Nanobody replacements against a Sphingomonas DUF3617 family protein

The chemical problem at this site was to cover exposed hydrophobic side chains without stranding the polar and charged groups among them. The target, a DUF3617 family protein from Sphingomonas, offered a face of strands edged by loops. Every structure and outcome here came from computer prediction, and none from an experiment.

Target sequence: MTGRVRYAFLGVALTAAAPATLLSQIAPGLWEFSGPRNAPVRRVCLREPEVLARVEHQRRNCTQSIVRNDSITAIVDYTCPGAGFGNSKITMLTPRSMRIETQGISGEAPFAYVVQARRIGPCPAH

Starting nanobody: QVQLQESGGGLVQPGGSLRLSCAASGLTSSAITWSWYRQAPGKERELVATTLSSSGITQYADSVKGRFTISRDNAKNTVSLQMNSLKPEDTAVYYCNLAGPVRGTNYNYWGQGTQVTVSS

Numbering runs sequentially along each chain, without an antibody scheme. Replacements were always in the binder, and "the parent" means the best design up to that point.

1. With T33Y and L52I, the binder was expected to bind far less tightly. In the parent, T33 (CDR1) hydrogen-bonded to target Q103 and lay against F85, G104 and I105, while L52 (CDR2) covered target F85, N87 and Q103. The variant could not be placed reliably. Tyrosine's bulk or isoleucine's branching may have spoiled that fit.

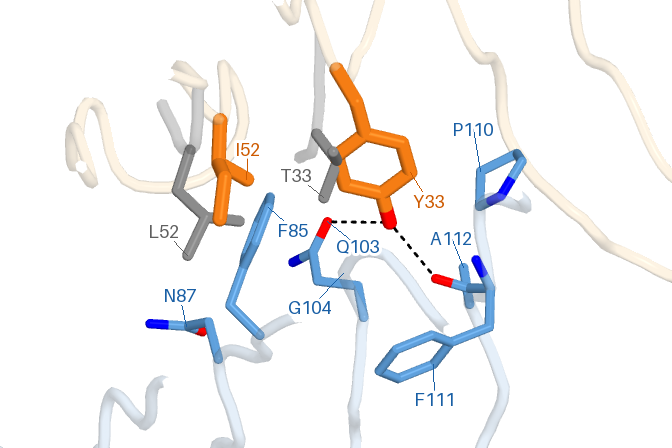
T33Y and L52I near target F85, N87 and Q103, with old side chains gray, new ones orange and target residues blue. These views use one predicted model apiece and draw its polar contacts as dashes; the text goes by what most predictions agree on, which may be fewer bonds.

2. For L52Y and G100R, the prediction was a steep drop in binding. Again no dependable complex emerged. Binder G100 (CDR3) had only grazed target Q103 and A112, so arginine may have lacked room, though the ring replacing L52 was equally suspect.

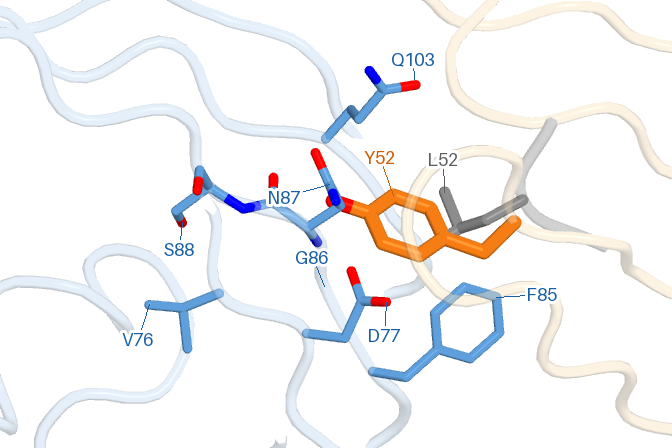
L52Y, laid onto the parent's pose, near target F85, N87 and Q103.

3. The binder bearing P101A and T105D was predicted to engage the target more tightly than the parent, and it became the new parent. P101 (CDR3) had rested on target E101 and Q103. Alanine kept the E101 contact, reached A112 and Y113, and made a backbone hydrogen bond to Q103, plausibly using the amide hydrogen that proline lacks. Binder D105 merely brushed target V114. The gain came despite lost hydrogen bonds from binder T33 and N106.

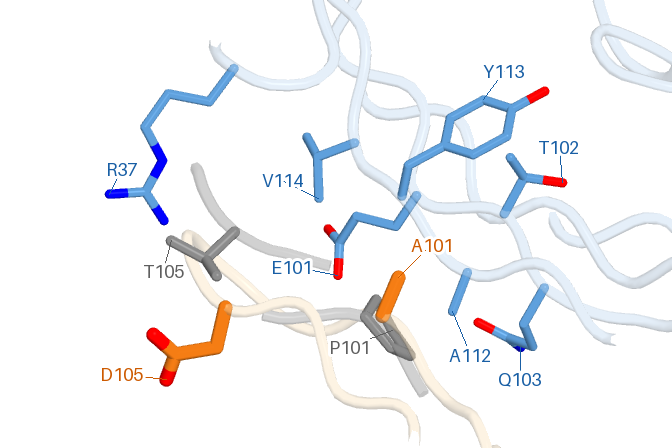
P101A and T105D near target R37, E101, Q103, A112 and Y113.

4. Judged against the parent, the T33R, A99Y variant's modelled hold was far looser, with no trustworthy pose. Binder T33 had sat against target F85, G104 and I105, and A99 (CDR3) had skimmed the stretch from P110 to A112. Both new side chains were much larger, so crowding was a reasonable guess.

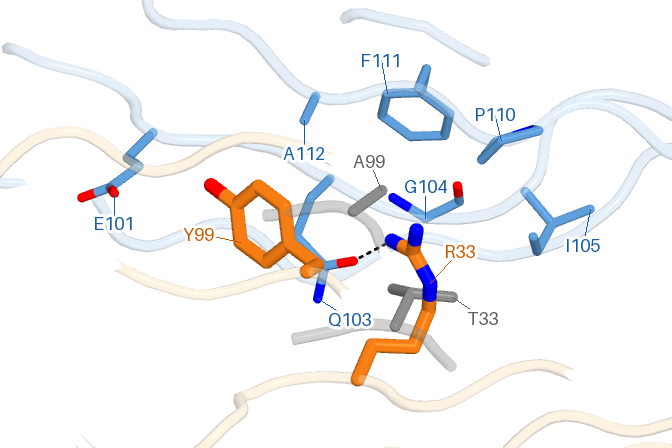
T33R and A99Y near target Q103, I105, P110 and F111.

5. With T50M, L52G and I57L, much weaker binding was expected. All three original CDR2 residues touched target F85, with T50 also reaching I105, L52 reaching N87 and I57 reaching D77. The variant found no convincing placement, perhaps because the cover over that aromatic ring was reshaped on several sides at once.

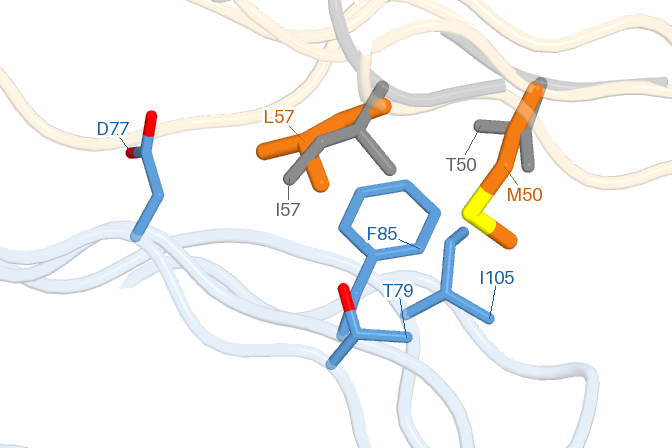
I57L and T50M, laid onto the parent's pose, near target D77, F85 and I105.

6. The call for T33V and N106Q was that predicted binding went up, and both were carried forward. Valine, close to threonine in size but without its hydroxyl, traded target F85, G104 and I105 for Q103. Q106 (CDR3) kept asparagine's contact with target Y113 but not A112, and framework L47 gained a backbone hydrogen bond to target E108. These shifts did not clearly explain the gain.

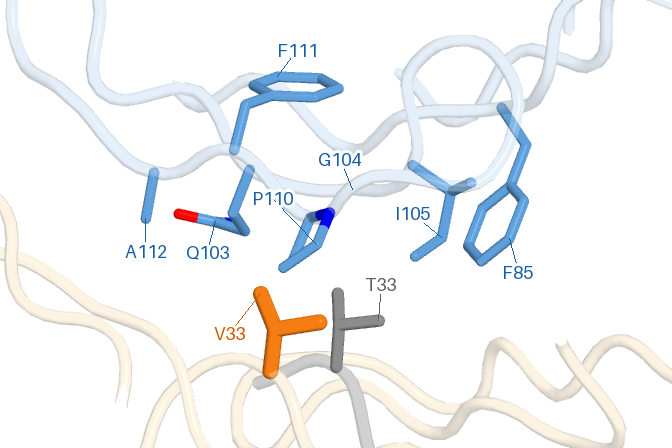
T33V near target F85, Q103, I105 and P110.

7. The binder bearing L52N and A101I was modelled as engaging far less tightly than the parent. Isoleucine touched more than alanine had, spreading over target E101, T102 and A112 to V114. Asparagine, however, gave up leucine's close fit against target F85, N87 and Q103. Every variant that replaced L52 fared badly, which suggested that leucine mattered, although it was never replaced alone.

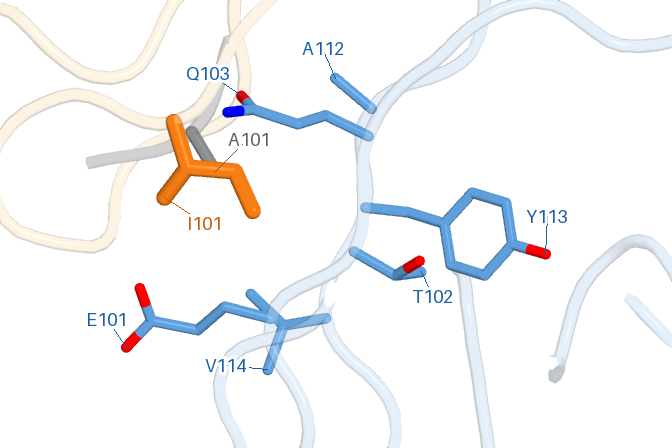
A101I, with the parent laid onto the new pose, near target E101, A112, Y113 and V114.

8. Against the parent, the predicted grip of the T50F, Q59L variant was looser. Binder F50 still met target F85 and I105, and L59 (CDR2) still met F85. The contacts left the decline unexplained, but extra hydrophobic surface here brought no apparent benefit.

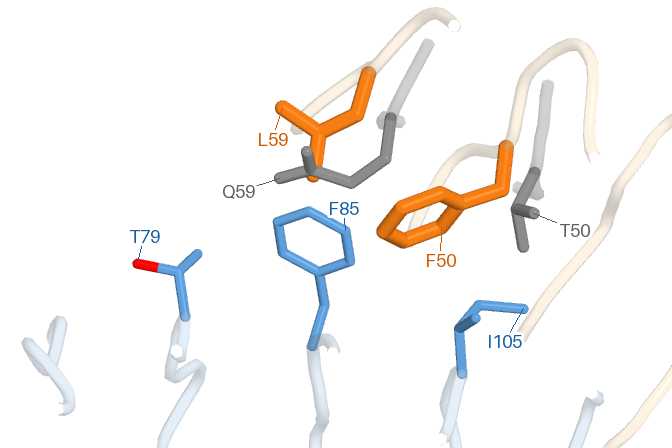
T50F and Q59L near target T79, F85 and I105.

9. With A31I and S54R, the binder was expected to bind more tightly, and this became the parent. A31 (CDR1) had made no lasting contact, whereas isoleucine lay against target E101, Q103 and A112. S54 (CDR2) had hydrogen-bonded to target Q103. Arginine held Q103 through a backbone hydrogen bond, stretched along N87 and K89, hydrogen-bonded to N87 and formed a salt bridge with E101. Both added reach, so either could have contributed.

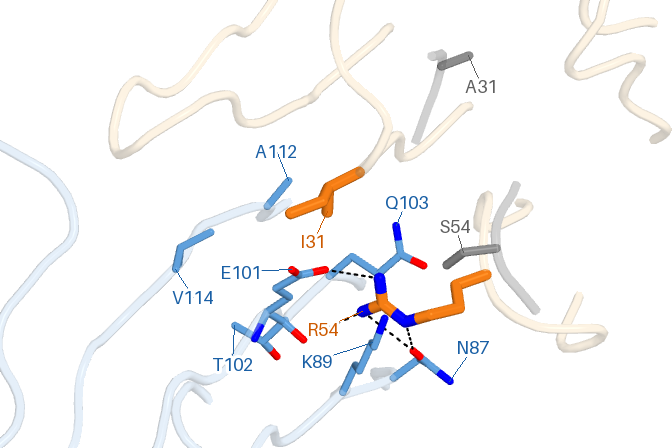
S54R and A31I near target N87, K89, E101 and Q103.

10. For T50G and A99P, computed binding was about flat, and the parent stayed. Glycine lost threonine's contact with target I105 and hardly met F85, while proline kept alanine's contact with P110. The binder shifted, bringing its I32 against target N87 and Q103 as I31 left E101 and Q103. That rearrangement may have offset the missing side chain.

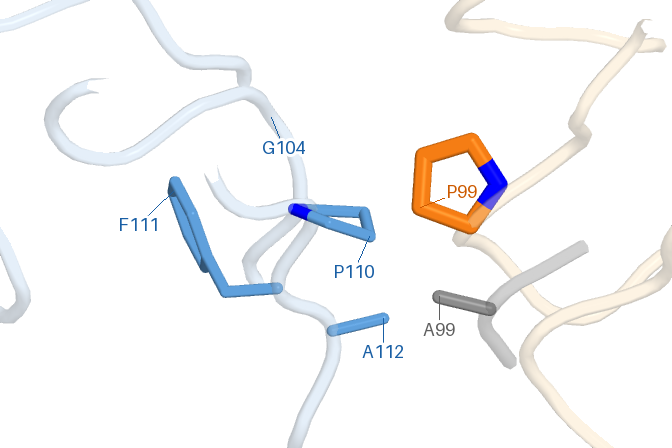
A99P near target P110, F111 and A112.

11. The binder bearing T50M and G100F was predicted to engage much less tightly than the parent. Methionine met target F85 and I105 as threonine had, and phenylalanine, like glycine, only grazed A112. Meanwhile binder L47 lost its contacts with target I105 and E108. The added bulk found no new partners and may have disturbed the fit nearby.

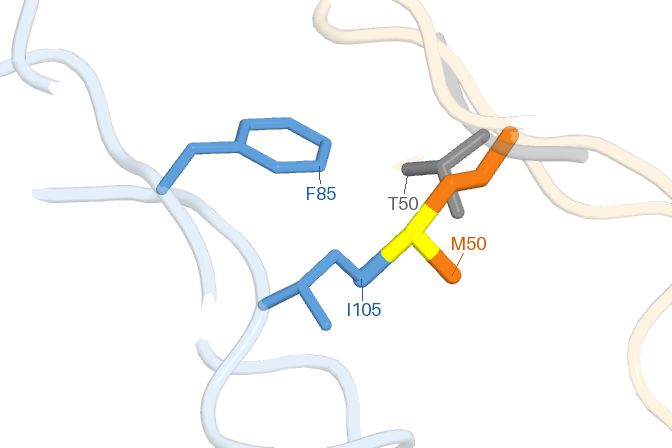
T50M near target F85 and I105.

12. Compared with the parent, the I32V, A99V, G100A variant had a firmer modelled hold, and all three replacements were kept. V32 retained the backbone hydrogen bond to target Q103, V99 added F111 to its P110 contact, and A100 still just skimmed A112. Farther along CDR3, binder G104 paired backbone to backbone with target V114, and binder D105 hydrogen-bonded to the backbone of target R37. A better seated loop may have outweighed the framework hydrogen bonds lost at target E108.

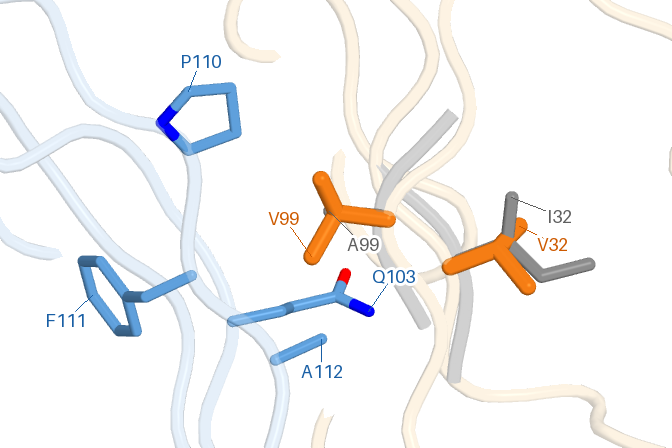
A99V and I32V near target Q103, P110 and F111.

13. With I57Y and G104A, weaker binding was expected. Tyrosine added target Y78 to isoleucine's contacts with D77 and F85. Binder A104, however, moved its backbone hydrogen bond from target V114 to R37, and binder R54 and Y107 lost hydrogen bonds to target N87 and R37, respectively. Glycine's flexibility may have been needed for the pairing with V114.

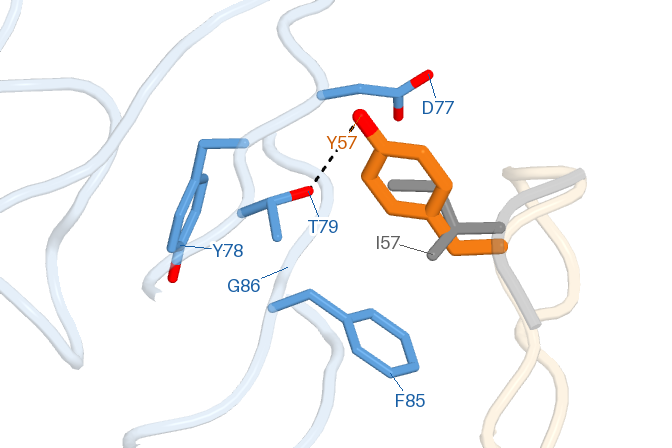
I57Y near target D77, Y78 and F85.

14. The forecast for S53R, T58Y and Q106V was sharply reduced binding. In CDR2, R53 kept only a backbone hydrogen bond to target Q103, and Y58 made no steady contact. Q106 had lain against target F111 and hydrogen-bonded to the A112 backbone, which valine's side chain could not do. Binder V32 also lost its bond to target Q103, so the damage may have been spread across the loops.

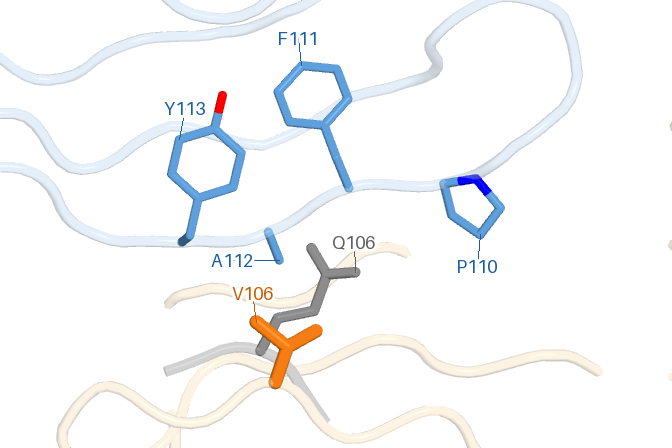
Q106V near target F111, A112 and Y113.

15. The binder bearing R54P, S55G and D105E was computed to engage far less tightly than the parent. Proline lost arginine's salt bridge to target E101 and hydrogen bond to N87, and glycine lost serine's hydrogen bond to D77. Glutamate still reached the backbone of target R37 but lacked the salt bridge that aspartate had made with it. Losing these polar links together probably explained the drop.

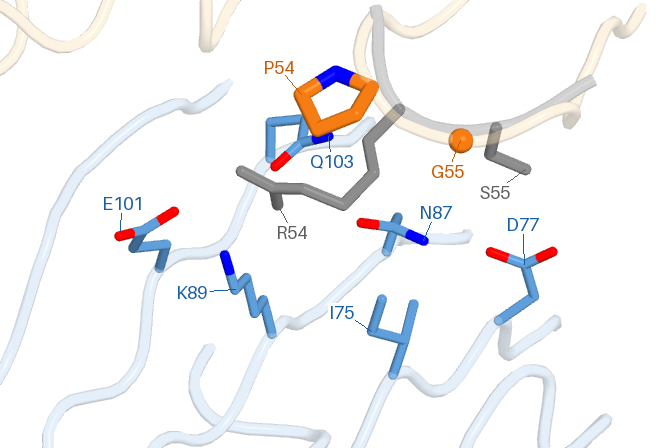
R54P and S55G near target D77, N87, K89 and E101.

16. Judged against the parent, the V99A, Q106N variant's predicted hold was neither firmer nor looser, so the parent stayed. Alanine still touched target P110 and F111. Asparagine kept the hydrogen bond to the target A112 backbone while trading F111 for contact with A112 and Y113. This suggested that the earlier gains had not depended on V99 or Q106 specifically.

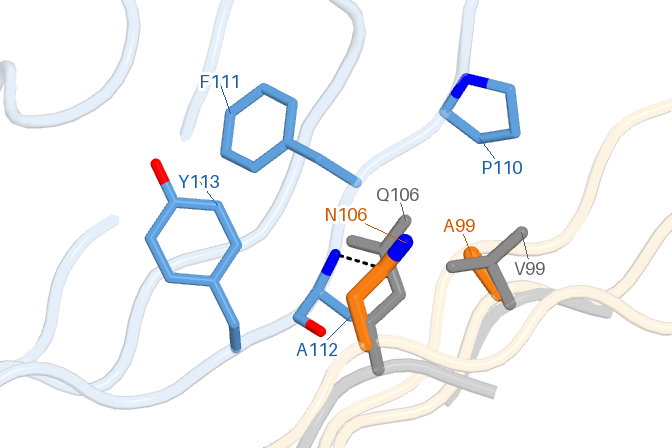
Q106N and V99A near target P110, F111, A112 and Y113.

The best design was variant 12, carrying A31I, I32V, T33V, S54R, A99V, G100A, P101A, T105D and N106Q. Its interface was modelled with confidence, and it was predicted to bind far better than the starting nanobody.

Final sequence: QVQLQESGGGLVQPGGSLRLSCAASGLTSSIVVWSWYRQAPGKERELVATTLSRSGITQYADSVKGRFTISRDNAKNTVSLQMNSLKPEDTAVYYCNLVAAVRGDQYNYWGQGTQVTVSS

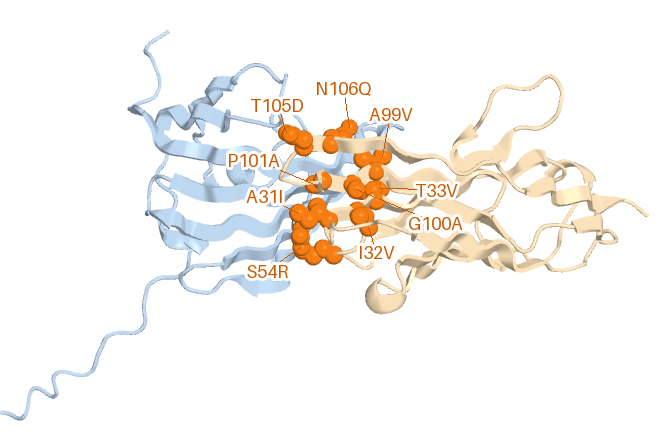
The whole final complex, with the target pale blue, the binder pale orange and side chains that differ from the start as orange spheres.

Since replacements always came in groups, the preferences for individual positions remained inferences. The predictions favored a snug cover over target F85 from binder T50, L52, I57 and Q59, with leucine the safest choice at 52. Around target Q103, they favored aliphatic side chains at binder 31 to 33 and hydrogen bonds from the V32 backbone and S53.

At the polar edges, they favored binder R54 against target E101 and N87, binder S55 against target D77, and binder D105 against target R37. Along target P110 to V114, the preferred CDR3 had small residues at 99 to 101, glycine at 104 and an amide side chain at 106. The changes to avoid were bulky side chains at binder 33, 50, 99 or 100, replacement of L52, and removal of those polar partners.